Biochemist: The target is a DUF3775 domain-containing protein from Alphaproteobacteria: MDIAVDTVCFIIGKARELVIDERETDDDDDDAPAFASSPEQDELKEFIDTLDESEQAELVALAWIGQGTFTDEDWDEAVETALEEHPKAAAEYLLSLPLLVDDLEAGLEELGLSCDDED

The starting design is a 68-residue minibinder: SMSERERRRLIYILQFMLPIAQRMLIRLAELIREARGNGGERRRLYRAYKRVKAAALEIQRSIRGLRQ

A model of the two together, with the target as the first chain:
């Protein structure tokens, strides 16, 4: 994997700020959470757009592995497919995923990686 | 036990359902943003959003479990 895990984790952190998740055990109906506005989404899009084409494809592949579309054993195939389908539009595709944070985290976990503090 | 054909069919069905749930989440998020100033409607929409999100995550876990 050519993209640094720290880079993926930065993206996950920024994406989490765009979508407010509440614990599912809490049904308190005080306030509905505010969803992030377009400027924060544009900043994340621009950051992803600065990554190399291969790094962008690896982000898409991670999301697909998290979704179960590919397994970790299919890494090379997933990356190659992402290059063919989203060569320079990975950011738009990724930001269209409503579960992007969960997808990337599950994808890292399937590869034996995580964003938790080092070991 | 479950045959390989049955497993593949379940994966295909779940993979078909996942985009539907994802589109519902996108639309629910839009509706919640549009309902600012109407707390009762926003709470109802957010409750639906949480339920659809939980279902989508369960679909993803099921696909991964069937694939190993």
């Amino acid at each position: 994997m050519d993209i640094a895990v720290d880079t993926v984790c930065f993206i996950i952190g920024k994406a989490r700020e765009l979508v407010i998740d509440e614990r599912e055990t809490d049904d308190d109906d005080d306030d509905a959470p505010a969803f992030a506005s377009s400027p924060e989404q544009d900043e994340l899009k621009e950051f992803i757009d600065t990554l190399d084409e291969s790094e962008q494809a690896e982000l898409v592949a991670l999301a697909w592995i998290g979704q179960g579309t590919f397994t970790d054993e299919d890494w090379d195939e997933a990356v190659e497919t992402a290059l063919e389908e989203h060569p320079k539009a990975a950011a738009e595709y990724l930001l269209s995923l409503p579960l992007l944070v969960d997808d990337l985290e599950a994808g890292l976990e399937e590869l034996g990686l995580s964003c938790d503090d080092e070991d | 036990s479950m045959s390989e054909r049955e497993r593949r069919r379940l994966i295909y069905i779940l993979q078909f359902m996942l985009p539907i749930a994802q589109r519902m989440l996108i639309r629910l998020a839009e509706l919640i943003r549009e309902a600012r100033g109407n707390g009762g409607e926003r709470r109802r929409l957010y409750r639906a959003y949480k339920r659809v999100k939980a279902a989508a995550l369960e679909i993803q876990r099921s696909i991964r479990g069937l694939r190993q």

How does it sit?

Structural biologist: It uses two helices. In the first, Gln22, Leu25 and Ile26 cover the target's Pro98. In the second, Lys53 and Leu57 lie against the target's Leu99 and Asp102, while Gln60, Arg64 and Arg67 make polar contacts. All structures and outcomes here come from a prediction model, not measurement, so real binding may differ.

Biochemist: Call the best design so far the reference. What does Gln60His do?

Structural biologist: Predicted affinity decreases. Gln60 rests on the target's Gln67 and hydrogen bonds to its Asp103. The variant cannot be placed reliably; perhaps a rigid ring cannot reproduce that bond.

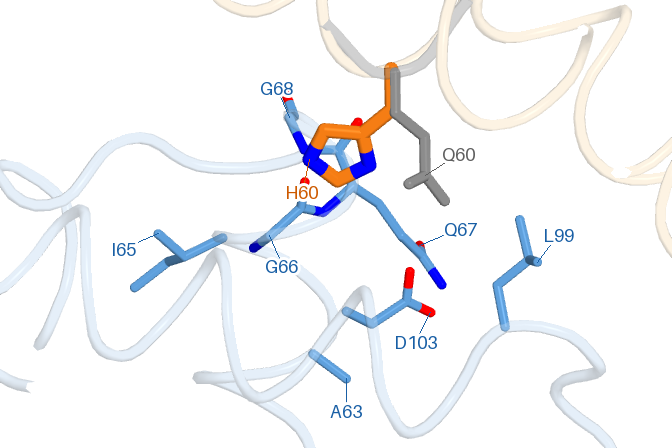
Gln60His laid onto the reference pose, with the old side chain gray, the new orange, and target residues including Gln67 and Asp103 blue. In every panel, a dashed line is a polar contact in that particular model; only those that persist from model to model count as bonds in the text.

Biochemist: And Gln68Arg, at the binder's tail?

Structural biologist: It is predicted to be helpful and enters the reference. Glutamine only grazes the target's Glu110, whereas the longer, positive arginine forms a salt bridge with it. Binder Gln15 also gains a hydrogen bond to the target's Gly68 backbone.

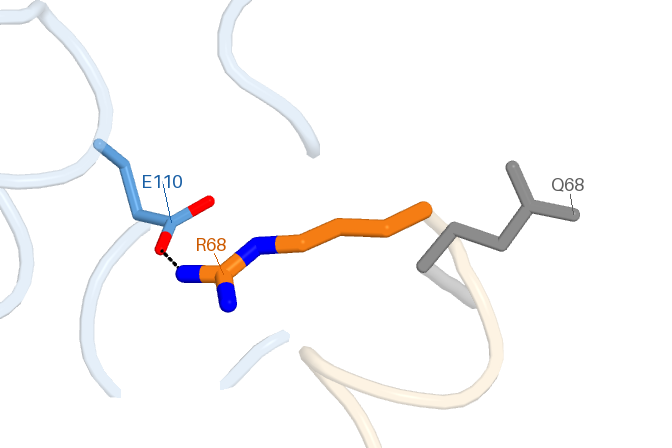
Gln68Arg beside target Glu110.

Biochemist: What about Ile26Thr, in the first helix?

Structural biologist: It is predicted to be harmless but is not kept. The smaller threonine loses most of the contact with the target's Pro98, suggesting that this packing contributes little.

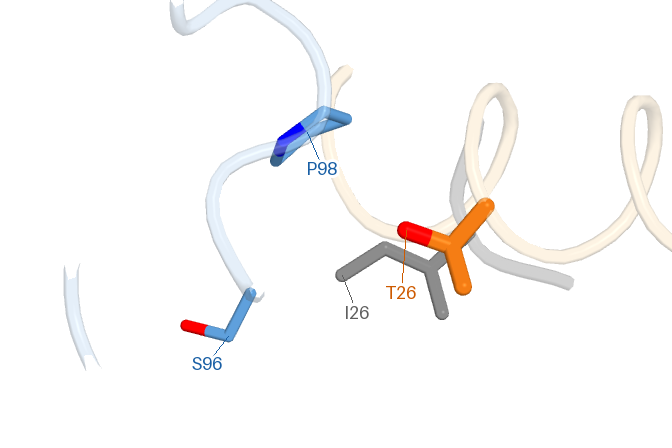
Ile26Thr near target Ser96 and Pro98.

Biochemist: Lys50Met with Ala56Leu, in the second helix?

Structural biologist: Together they are predicted to destabilize the complex greatly, leaving no dependable pose. Methionine cannot keep Lys50's salt bridge to the target's Glu22, and leucine may crowd the target's Leu99, which Ala56 just brushes. Either could be responsible.

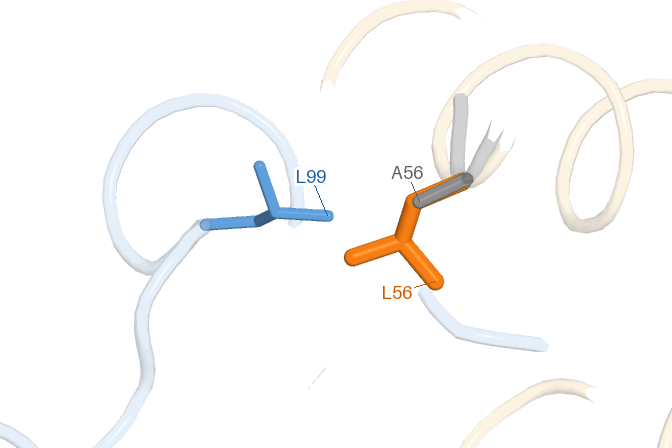
Ala56Leu laid onto the reference pose beside target Leu99.

Biochemist: How does Arg64Lys fare?

Structural biologist: Predicted affinity decreases sharply, and the binder's placement becomes uncertain. Arg64 hydrogen bonds to the target's Gly66 backbone and forms a salt bridge with its Glu110. Lysine keeps the charge but probably cannot serve both partners as arginine's broad guanidinium group does.

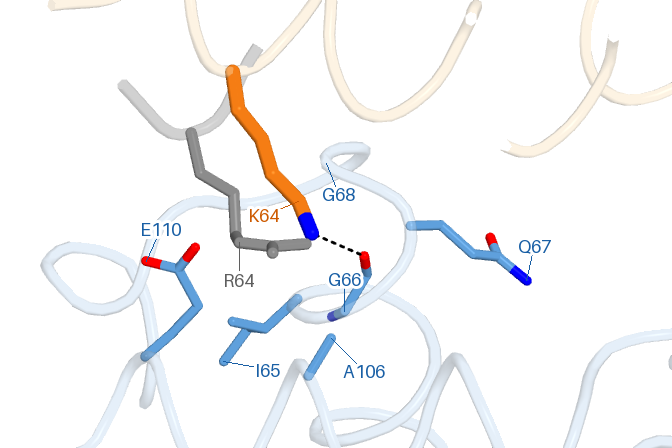
Arg64Lys near target Gly66 and Glu110.

Biochemist: And Gln22Met with Arg64Leu?

Structural biologist: This trial is computed to be very unfavorable, with no trustworthy pose. Leucine can make neither of Arg64's polar contacts, a likely cause, though changing Gln22 against the target's Pro98 may contribute.

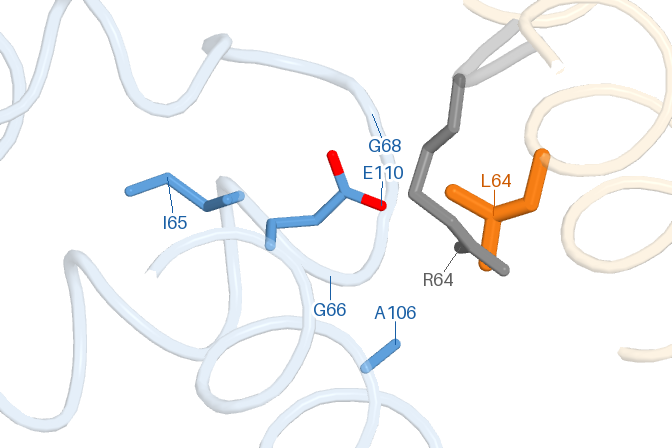
Arg64Leu near target Gly66 and Glu110.

Biochemist: What happens with Tyr49Pro?

Structural biologist: It is predicted to be very harmful. Tyr49 leans on the target's Ile20, while the variant has no clear placement. Proline removes the aromatic ring and may also distort the second helix.

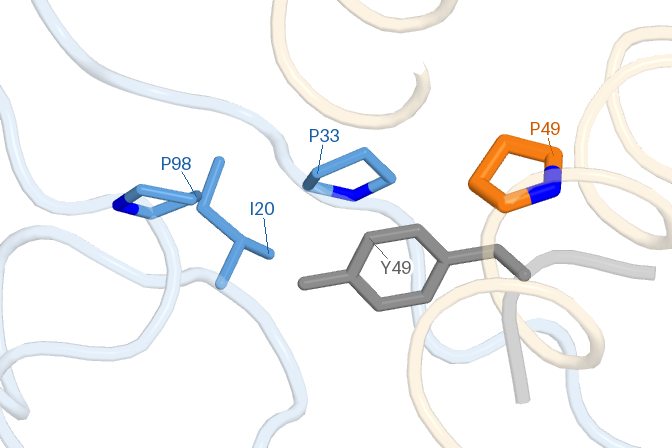
Tyr49Pro with target Ile20, Pro33 and Pro98.

Biochemist: Pro19Asp, in the first helix?

Structural biologist: Predicted affinity increases, making this the reference. Neither residue touches the target steadily, so direct contacts do not explain it; removing proline may favor the helix. Elsewhere, binder Lys53 gains a salt bridge to the target's Asp102, and binder Gln15 loses its hydrogen bond.

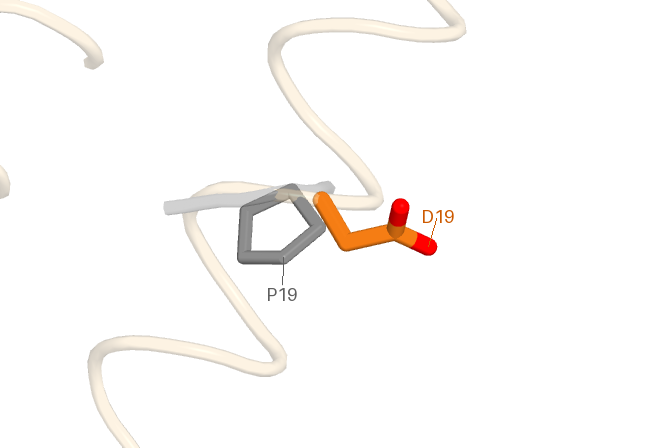
Pro19Asp, with no target residue close enough to draw.

Biochemist: What does Tyr46Ile do in the second helix?

Structural biologist: It is predicted to stabilize the complex and is carried forward. Tyrosine lies against the target's Ala32 and Pro33, whereas isoleucine meets its Thr25. Binder Lys50 gains a hydrogen bond to the target's Glu22 backbone, so the smaller side chain may let this loop settle differently.

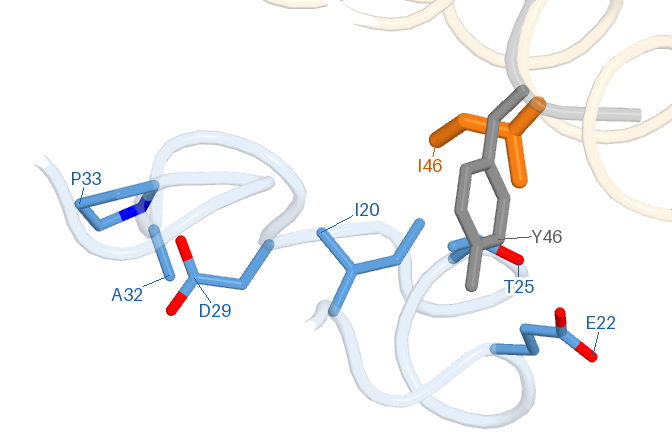
Tyr46Ile among target Glu22, Thr25, Ala32 and Pro33.

Biochemist: And Leu57Pro?

Structural biologist: Predicted affinity decreases steeply. Leu57 nestles against the target's Leu99 and Asp102, but no convincing pose emerges with proline. Lacking a backbone amide hydrogen, it probably disrupts the helix in the middle of the interface.

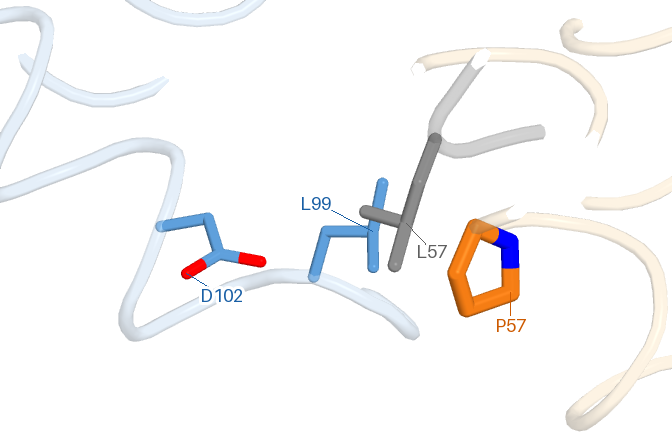
Leu57Pro beside target Leu99 and Asp102.

Biochemist: How about Lys53Phe?

Structural biologist: That is computed to be strongly unfavorable. Lys53 pairs its charge with the target's Glu22 and lies along its Leu99. Phenylalanine offers nothing to the nearby acids, which may be why the variant cannot be placed with confidence.

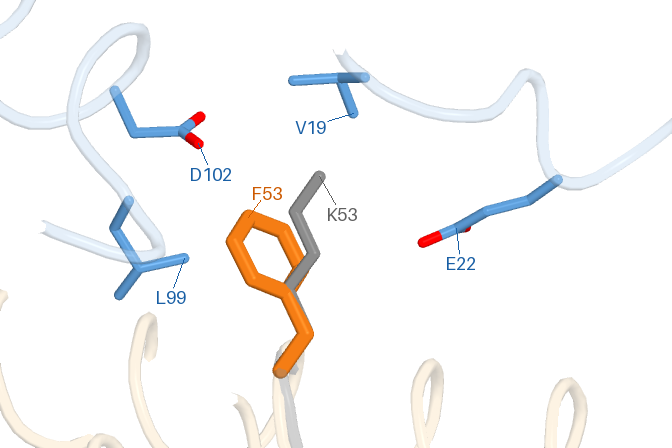
Lys53Phe laid onto the reference pose near target Glu22, Leu99 and Asp102.

Biochemist: Leu25Ala, back in the first helix?

Structural biologist: It is predicted to destabilize the complex severely, leaving the pose in doubt. Leu25 covers the target's Pro98 and Leu99, a hydrophobic patch on an acidic surface, and alanine is probably too short to do so.

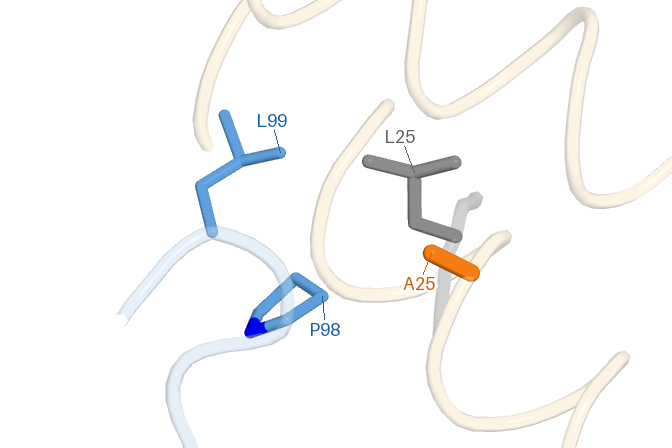
Leu25Ala facing target Pro98 and Leu99.

Biochemist: What about Ile13Arg with Lys50Arg?

Structural biologist: The pair is computed to be favorable, and both join the reference. Position 13 has no steady target contact either way. Arg50 still lies against the target's Glu22 but trades lysine's backbone hydrogen bond for a salt bridge to the target's Glu24. Binder Arg47 also pairs with Glu24, while binder Tyr49 and Ile46 meet Glu22, the latter leaving the target's Thr25. Better charge pairing with this acidic loop is plausible, but neither replacement is tested alone.

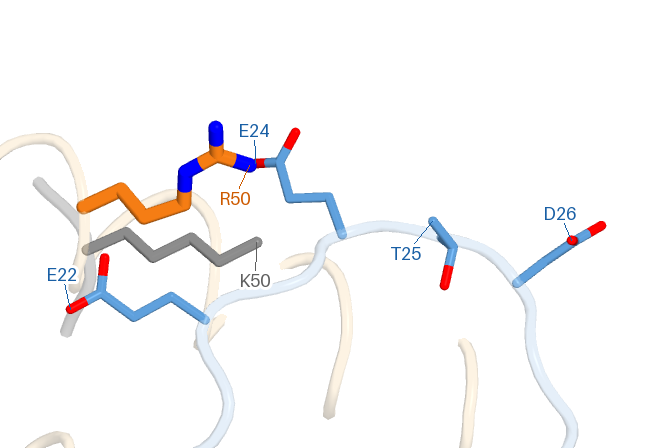
Lys50Arg near target Glu22, Glu24, Thr25 and Asp26.

Biochemist: Gly39Phe with Leu57Ile?

Structural biologist: Predicted affinity decreases. Gly39 skims the target's Asp30 and phenylalanine finds no steady partner, while position 57 touches the target's Asp102 either way. The contacts do not explain the loss or show which replacement causes it.

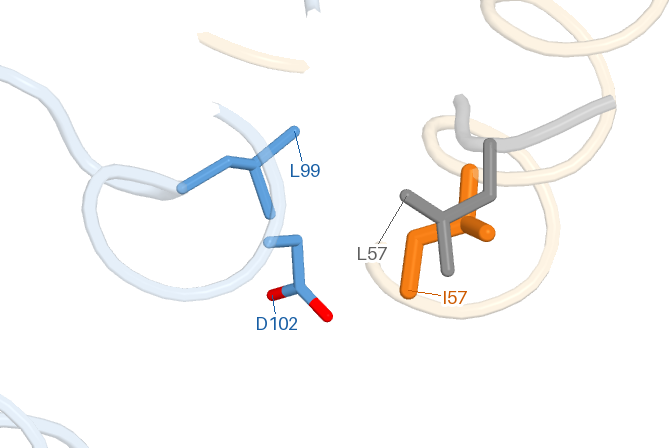
Leu57Ile beside target Leu99 and Asp102.

Biochemist: And Arg67Tyr, near the end of the second helix?

Structural biologist: It is predicted to be very harmful. Tyrosine keeps arginine's contact with the target's Thr71 but loses the hydrogen bonds to its Gly68 and Thr69 backbone. Binder Arg50 gains one to the target's Glu22 backbone, apparently without compensating.

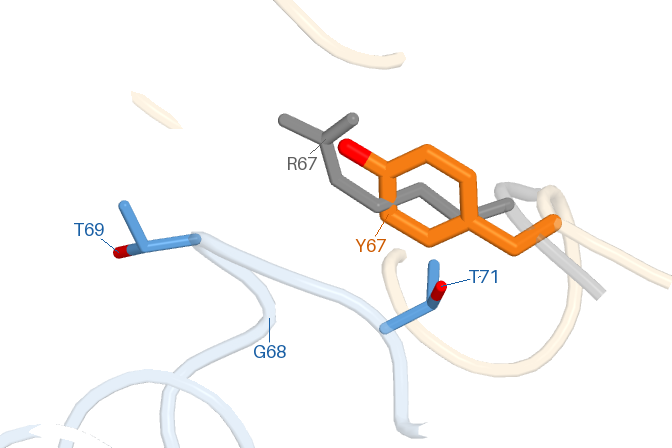
Arg67Tyr with target Gly68, Thr69 and Thr71.

Biochemist: What does Ile63Glu do?

Structural biologist: Predicted affinity decreases greatly, and no reliable pose remains. Ile63 sits against the target's Gly68. Glutamate would put a negative charge in that close contact, probably a poor match for so acidic a target.

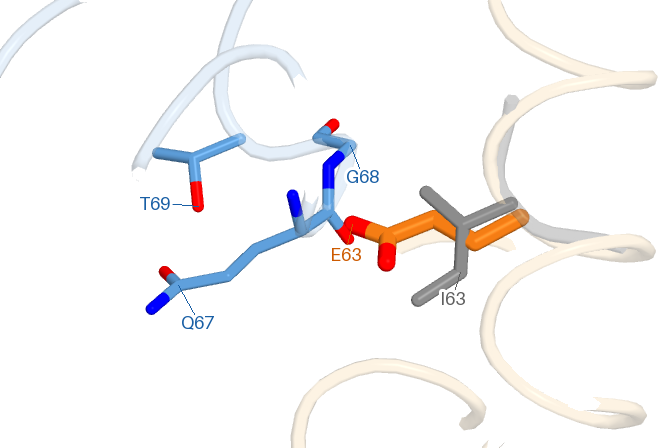
Ile63Glu laid onto the reference pose near target Gln67, Gly68 and Thr69.

Biochemist: How does Arg67Ser fare?

Structural biologist: Predicted affinity is about unchanged, and the reference stays. Serine only brushes the target's Gly68 and Thr71, giving up both hydrogen bonds. Their loss alone therefore cannot explain the tyrosine result; the ring's bulk may be the problem.

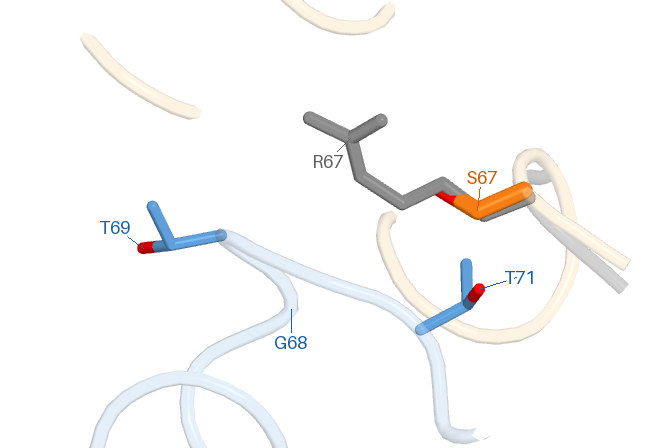
Arg67Ser with target Gly68, Thr69 and Thr71.

Biochemist: And Tyr49Val?

Structural biologist: It is computed to be highly unfavorable. Tyrosine spans the target's Ile20 and Glu22, whereas valine scarcely reaches the latter, and binder Arg47 loses its salt bridge to the target's Glu24. Together with the proline trial, this suggests that the large ring supports the target's loop.

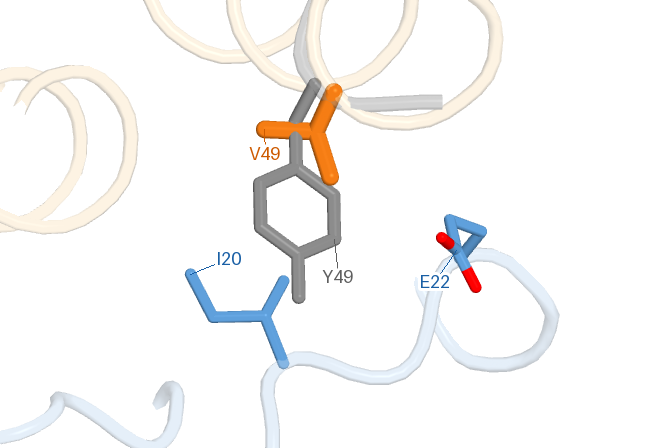
Tyr49Val beside target Ile20 and Glu22.

Biochemist: Which design comes out best overall?

Structural biologist: The one carrying Ile13Arg, Pro19Asp, Tyr46Ile, Lys50Arg and Gln68Arg. Its predicted affinity is far above the starting design's, and its interface is modelled with confidence.

Its sequence is: SMSERERRRLIYRLQFMLDIAQRMLIRLAELIREARGNGGERRRLIRAYRRVKAAALEIQRSIRGLRR

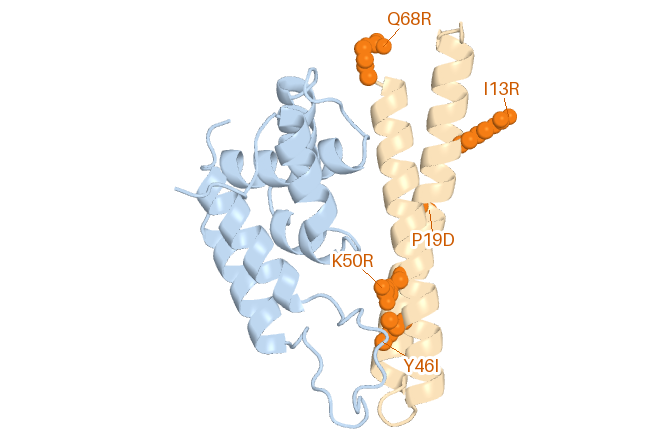
The final complex, with the target pale blue, the binder pale orange, and side chains that differ from the start as orange spheres.

Biochemist: So what does this target want from a binder?

Structural biologist: The predictions favor positive side chains facing its acids: Lys53 between the target's Glu22 and Asp102, probably Arg47 and Arg50 at its Glu24, and specifically arginine at 64 for its Glu110 and Gly66 backbone. Arg68 is predicted to help, although its salt bridge is not among the final design's steady contacts.

They also favor glutamine at 60 for the target's Asp103, leucine at 25 over its Pro98 and Leu99, tyrosine at 49 on its Ile20 and Glu22, and nonpolar isoleucine at 63 against its Gly68. At binder position 46 they prefer isoleucine to tyrosine, while 26 and 67 tolerate smaller polar residues. They argue against proline within the binder's helices, shrinking 25 or 49, an acid at 63, and aromatic rings at 53 or 67.